# Designing a minibinder against EspC

The target was the excreted virulence factor EspC (type VII ESX diderm) from Actinopolyspora.

Target sequence: MLDDIRDRLRQITDTVPVPELSEAETKLDELRCQLWQVASGSDQVHVRQALGRLSLAHEKTGEALQAMTLASDHTRDYTTAL

Starting binder sequence: DDEVEELIELKREALEAGISALSESRDELSSLYEKAEEDEDDDETKVILRILSEAISILSSVIAKLMSSFKSNLSS

None of these binders was made or tested, and all structures and effects on binding are computed predictions.

## Helix 2 and the binder's N-terminal end

Changing the binder's glutamate 3 to aspartate and isoleucine 58 to threonine left predicted affinity about level with the starting design, which remained the incumbent. Asp3 still rested on the target's Tyr78. On helix 2, Thr58 kept isoleucine's contacts with the target's Ala24, Lys27 and Leu28, so a smaller, more polar branched side chain apparently sufficed.

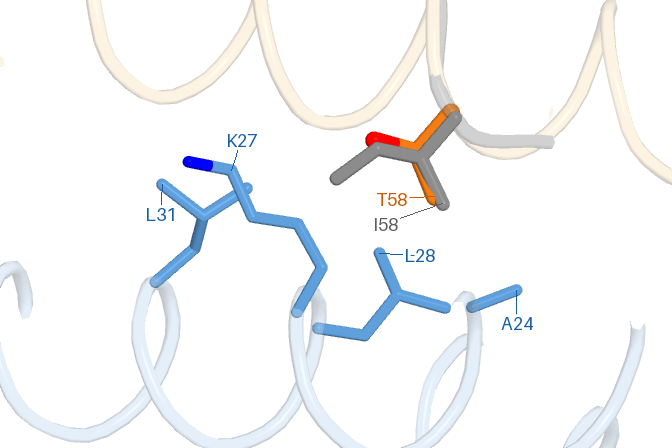
Isoleucine 58 to threonine beside the target's Ala24, Lys27, Leu28 and Leu31, with the old side chain gray, the new one orange and target residues blue. These views use one predicted model apiece and draw its polar contacts as dashes; only those that persist from model to model count as bonds in the text.

Aspartate 1 to tryptophan, with isoleucine 8 to methionine, was predicted to weaken binding greatly. Met8 preserved the contact with the target's Ile12. Tryptophan, however, gave up aspartate's hydrogen bond to the target's Tyr78 and lay against its Met1 and Ile5, suggesting that this end of the binder had been displaced.

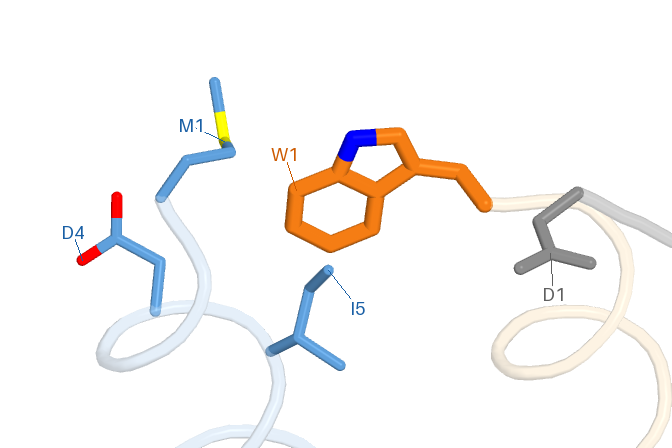
Aspartate 1 to tryptophan near the target's Met1, Asp4 and Ile5, with the old binder laid onto the new pose.

The next variant combined leucine 10 to isoleucine, leucine 29 to isoleucine and glutamate 44 to histidine, and was computed to be neutral. The isoleucines retained their respective target partners, Ala71 and Arg53. His44 lost glutamate's hydrogen bond to the target's Ser42 and only grazed its Val38, so that bond seemed dispensable.

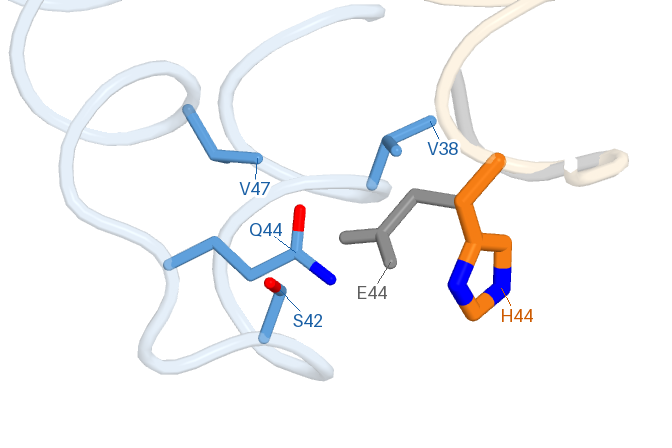
Glutamate 44 to histidine beside the target's Val38, Ser42, Gln44 and Val47.

With aspartate 1 to arginine and leucine 7 to tyrosine, predicted affinity fell sharply. Arg1 found no stable partner. Leu7 had touched the target's His74, Thr75 and Tyr78, whereas Tyr7 reached only His74, and the binder's Leu10 came off the target's Ala71. The ring may have been too bulky, although the loss of Asp1 could also have been responsible.

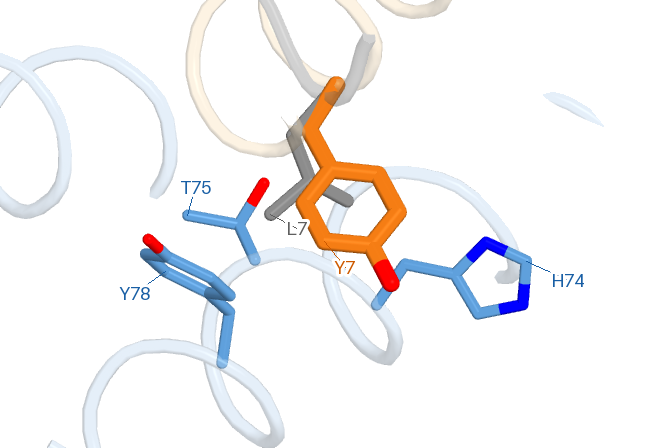
Leucine 7 to tyrosine beside the target's His74, Thr75 and Tyr78.

## Along helix 1

Alanine 14 to leucine and leucine 29 to phenylalanine together were computed to be highly unfavorable. Leu14 kept alanine's target partners, Ala67 and Met68, while Phe29 extended from the target's Arg53 to its Leu54 and Ala57. Yet the binder's Ser25 lost that same Ala57. Extra bulk may have wedged the helices apart, a reminder that a side chain can gain neighbors without improving the fit.

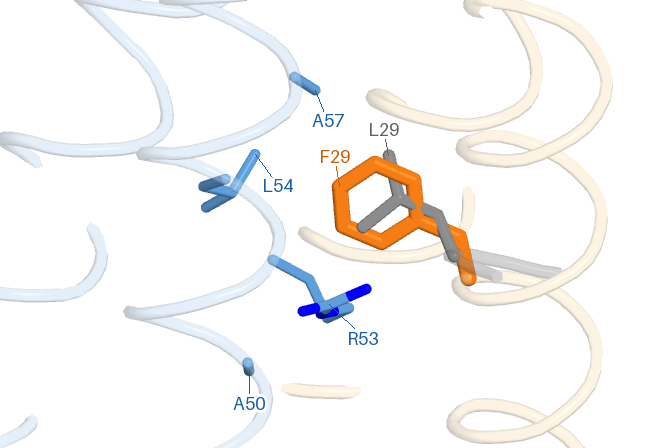
Leucine 29 to phenylalanine beside the target's Ala50, Arg53, Leu54 and Ala57.

Lysine 11 to phenylalanine, paired with serine 76 to valine, was predicted to strengthen binding, and this variant became the incumbent. Lysine had touched the target's Ile12 and Val16. The ring kept both and added Thr13, Ala71, Ser72 and Thr75, spanning two target helices. Replacing a charge with a broad nonpolar surface in this groove was the likely benefit, since neither residue at position 76 made a lasting contact, though the substitutions were not separated.

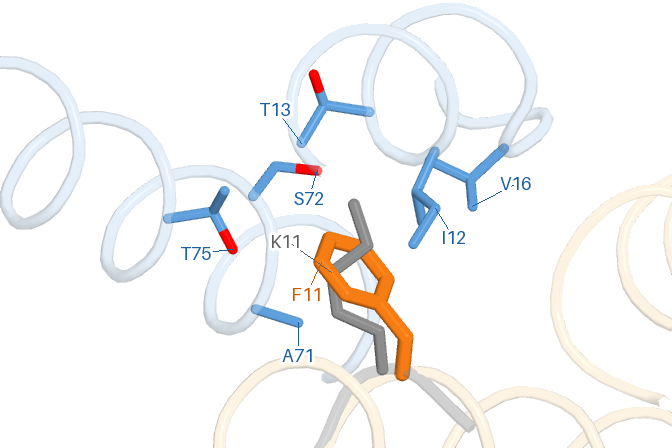
Lysine 11 to phenylalanine among the target's Ile12, Thr13, Val16, Ala71, Ser72 and Thr75.

A variant carrying phenylalanine 11 to tyrosine, leucine 32 to alanine and isoleucine 58 to glutamine was on a par with the new incumbent by the score. Tyr11 stayed against the target's Ile12, Val16 and Ala71 and hydrogen-bonded to its Thr75. Ala32 kept the target's Ala50 but lost Gln49 and Arg53, and Gln58 lost the target's Leu28. New polar contacts, including a salt bridge from the binder's Glu54 to the target's Lys27, may have offset the thinner packing.

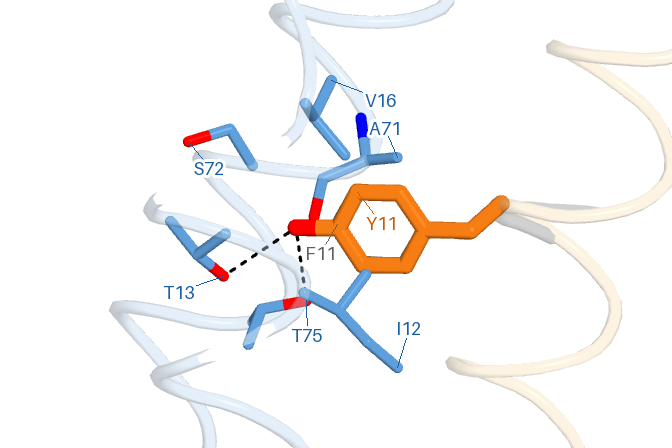
Phenylalanine 11 to tyrosine among the target's Ile12, Thr13, Val16, Ala71, Ser72 and Thr75.

## The two ends of the helical hairpin

Predicted affinity held steady with glutamate 44 to leucine, serine 69 to alanine and asparagine 73 to isoleucine. All three removed hydrogen bonds to the target: to Ser42, the Thr15 backbone and Thr15, respectively. In their place, Leu44 packed against the target's Val38 and Val47, Ala69 against its Thr15 and Ile73 against its Ile12. Hydrogen bonds at an interface's edge compete with water, which may explain the even exchange.

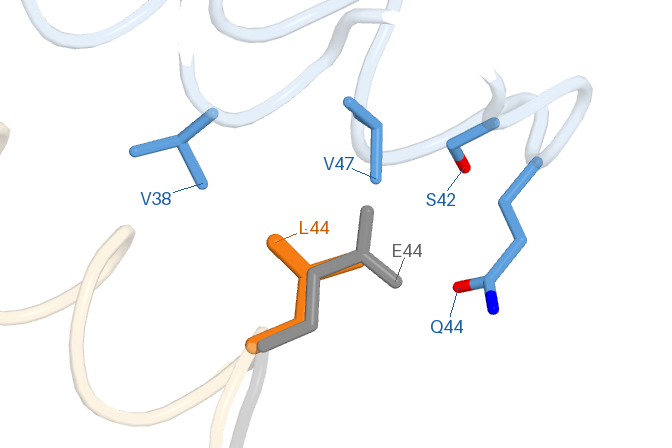
Glutamate 44 to leucine beside the target's Val38, Ser42, Gln44 and Val47.

Leucine 7 to valine, leucine 32 to histidine and asparagine 73 to isoleucine were together expected to help, and all were carried into a new incumbent. The smaller Val7 left the target's His74 and Tyr78 for Leu9 and Ile12, while keeping Thr75. His32 retained leucine's packing on the target's Gln49, Ala50 and Arg53, added His46, and hydrogen-bonded to Arg53 and the His46 backbone. Ile73 made only glancing contact. It had already appeared in a neutral variant, so positions 7 and 32 were the likelier contributors.

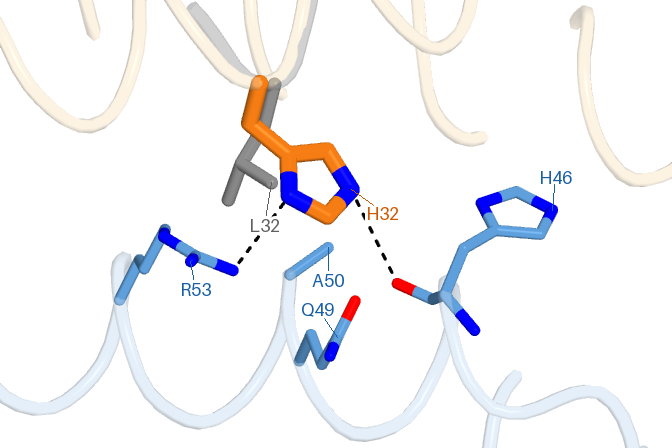
Leucine 32 to histidine beside the target's His46, Gln49, Ala50 and Arg53.

Isoleucine 51 to valine with glutamate 54 to isoleucine made no appreciable difference to predicted binding. Val51 lost the target's Gln34 but still covered its Leu31 and Leu35. Ile54 touched the target's Leu31 just as glutamate had, so the added hydrophobicity brought no new partner.

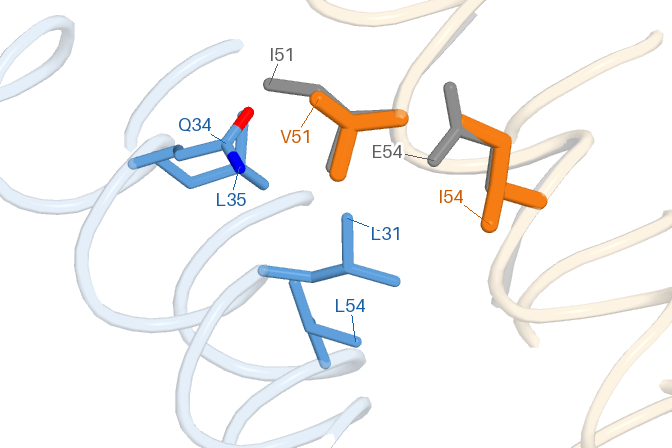
Isoleucine 51 to valine and glutamate 54 to isoleucine near the target's Leu31, Gln34, Leu35 and Leu54.

The combination of histidine 32 to leucine, glutamate 44 to leucine and serine 72 to lysine was also computed to be neutral. Both leucines gave up hydrogen bonds: Leu32 lay on the target's Gln49 and Arg53, and Leu44 on its Val38 and Val47. Lys72, like serine, touched the target's Thr15. Histidine thus seemed inessential, although a salt bridge from the binder's Glu28 to the target's Arg53 may have compensated.

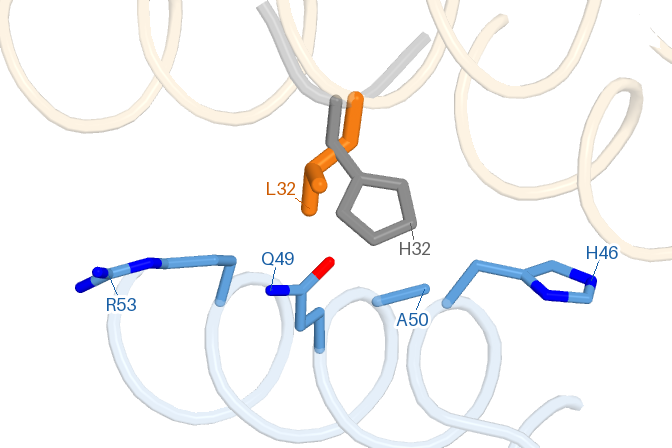
Histidine 32 to leucine beside the target's His46, Gln49, Ala50 and Arg53.

## The central groove and its flanks

Leucine 52 to tyrosine, alanine 55 to glutamate and lysine 65 to glutamate produced a variant far inferior by the score. Tyr52 gained nothing beyond leucine's contact with the target's Ala50. Glu55 pressed a carboxylate against the target's Leu28 and Leu54, which alanine had only brushed, and Glu65 put a negative charge beside the target's Glu20. Charge burial and repulsion were both plausible penalties.

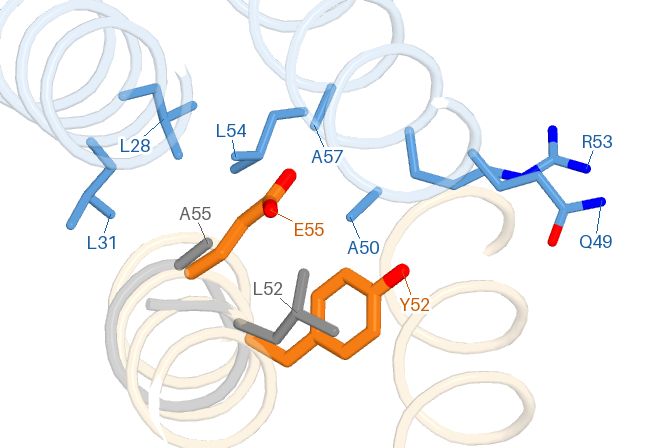
Alanine 55 to glutamate and leucine 52 to tyrosine near the target's Leu28, Leu31, Ala50, Arg53 and Leu54.

Glutamate 3 to leucine, valine 7 to arginine and leucine 22 to methionine were expected to hurt. Leu3 stayed on the target's Tyr78, and Met22 added the target's Leu21 to leucine's partners, Lys60 and Thr61. Arg7 abandoned the target's Leu9, Ile12 and Thr75 for Tyr78, while the binder's nearby Leu10 and Ala14 also lost contacts. A long, charged residue probably suited position 7 poorly.

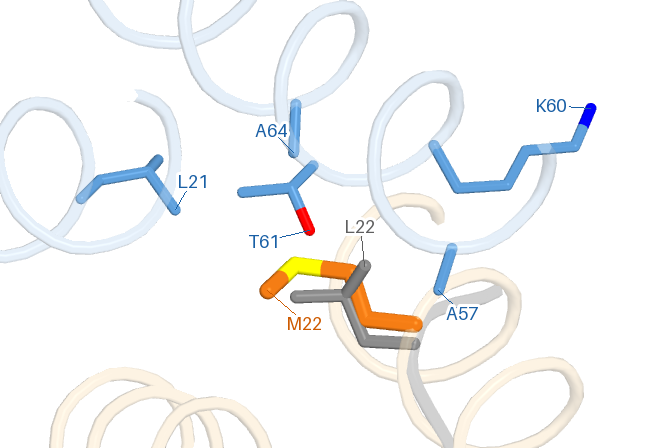
Leucine 22 to methionine near the target's Leu21, Ala57, Lys60, Thr61 and Ala64.

Predicted affinity was essentially unmoved by leucine 10 to valine, histidine 32 to asparagine and glutamate 44 to methionine. Val10 lost the target's His74 and scarcely reached its Ala71. Asn32 packed less extensively than histidine but reproduced the hydrogen bonds to the target's Arg53 and His46 backbone. Met44 kept only the target's Val38, again suggesting a permissive position.

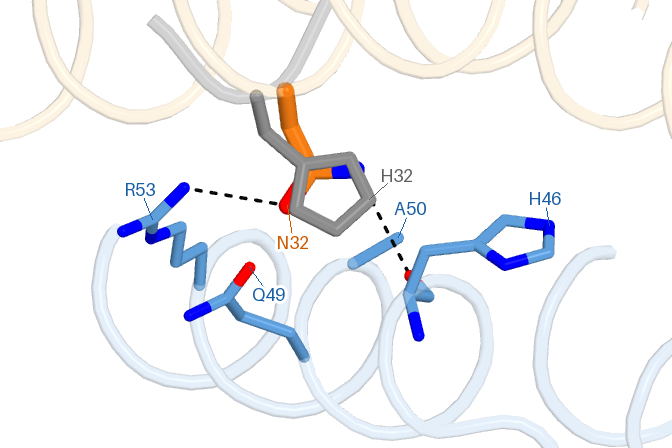
Histidine 32 to asparagine beside the target's His46, Gln49, Ala50 and Arg53.

Leucine 22 to glutamine together with serine 25 to valine was predicted to weaken binding severely. Gln22 lost leucine's hold on the target's Lys60 and Thr61, and Val25 only skimmed the target's Leu54 and Ala57, where serine had packed on Ala57. Contacts shifted as far away as the binder's Val4 and Val7. Losing a nonpolar anchor, or crowding a tight spot, may have unseated helix 1.

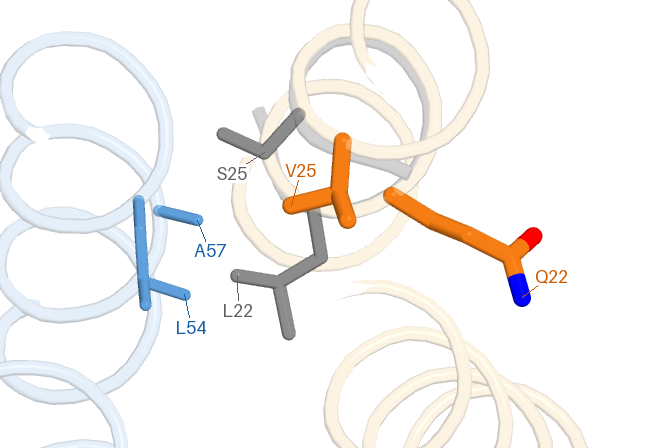
Leucine 22 to glutamine and serine 25 to valine near the target's Leu54 and Ala57, with the old binder laid onto the new pose.

Glutamate 3 to arginine, phenylalanine 11 to histidine and isoleucine 73 to phenylalanine were computed to be unfavorable. Arg3 remained on the target's Tyr78, and Phe73 lay against its Ile12. His11 hydrogen-bonded to the target's Thr75 and Ala71 backbone but lost its Val16, Met68 and Ser72. Since tyrosine had been tolerated here, the likely shortcoming was histidine's smaller, more polar ring.

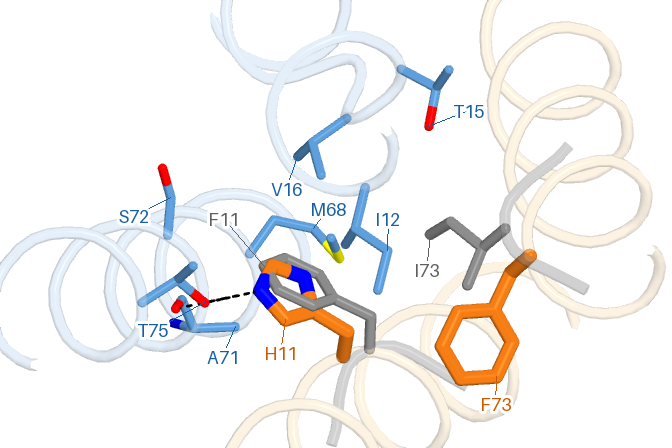
Phenylalanine 11 to histidine and isoleucine 73 to phenylalanine near the target's Ile12, Thr15, Val16, Met68, Ala71 and Thr75.

Predicted affinity fell steeply with leucine 52 to alanine and leucine 59 to histidine. Ala52 no longer reached the target's Ala50. His59 kept the target's Leu28 and added its Ala57, but placed a polar ring in nonpolar surroundings. Either the vacated space or the buried polarity could have been costly.

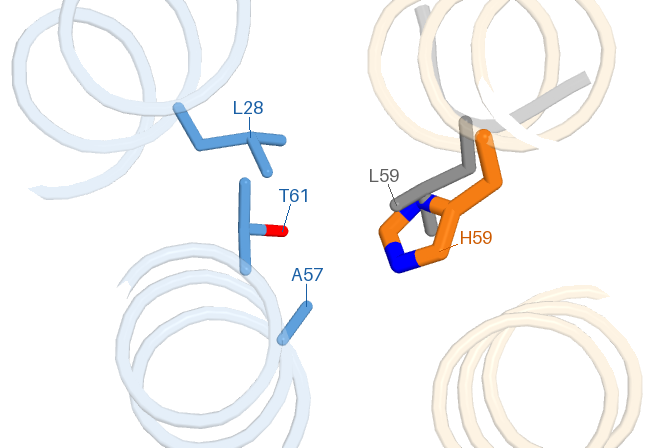
Leucine 59 to histidine beside the target's Leu28, Ala57 and Thr61.

Valine 47 to glycine, isoleucine 48 to valine and arginine 50 to glutamine were expected neither to help nor to hurt. The binder's Val47 and Arg50 had only brushed the target's Val38 and Gln34, so there was apparently little to lose when their replacements disengaged. Val48 let go of the target's Val38 but kept its Leu35 and Val47.

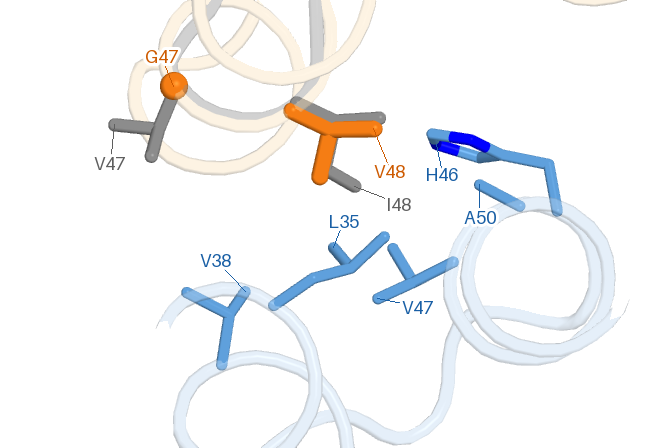
Isoleucine 48 to valine and valine 47 to glycine near the target's Leu35, Val38, His46, Val47 and Ala50.

## The interface as a whole

The best design overall, superior to the start by the score, carried Val7, Phe11, His32, Ile73 and Val76. In its confidently predicted complex, Val76 also contacted the target's Arg8, Gln11 and Ile12.

Final binder sequence: DDEVEEVIELFREALEAGISALSESRDELSSHYEKAEEDEDDDETKVILRILSEAISILSSVIAKLMSSFKSILSV

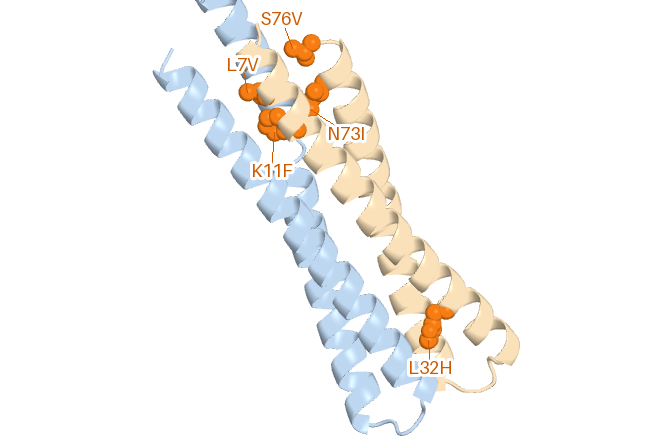
The whole final complex, with the target pale blue, the binder pale orange and side chains that differ from the start as orange spheres.

Because substitutions always came in groups, preferences at single positions remain inferences. The predictions favored a large aromatic residue at binder position 11, between the target's Ile12, Val16, Ala71 and Thr75, with a compact aliphatic one at 7. They favored keeping leucine at 22, 52 and 59, against the target's Lys60 and Thr61, Ala50, and Leu28 respectively, and small residues at 14, 25 and 55. Branched nonpolar side chains at 48 and 51 covered the target's Leu35 and tolerated trimming. Position 32 accepted polar or nonpolar residues near the target's Arg53, and positions 44 and 58 were similarly forgiving.

The predictions argued against bulk at binder positions 1, 7, 14 and 29, polar or charged replacements at 22, 55 and 59, and an acidic residue at 65 facing the target's Glu20.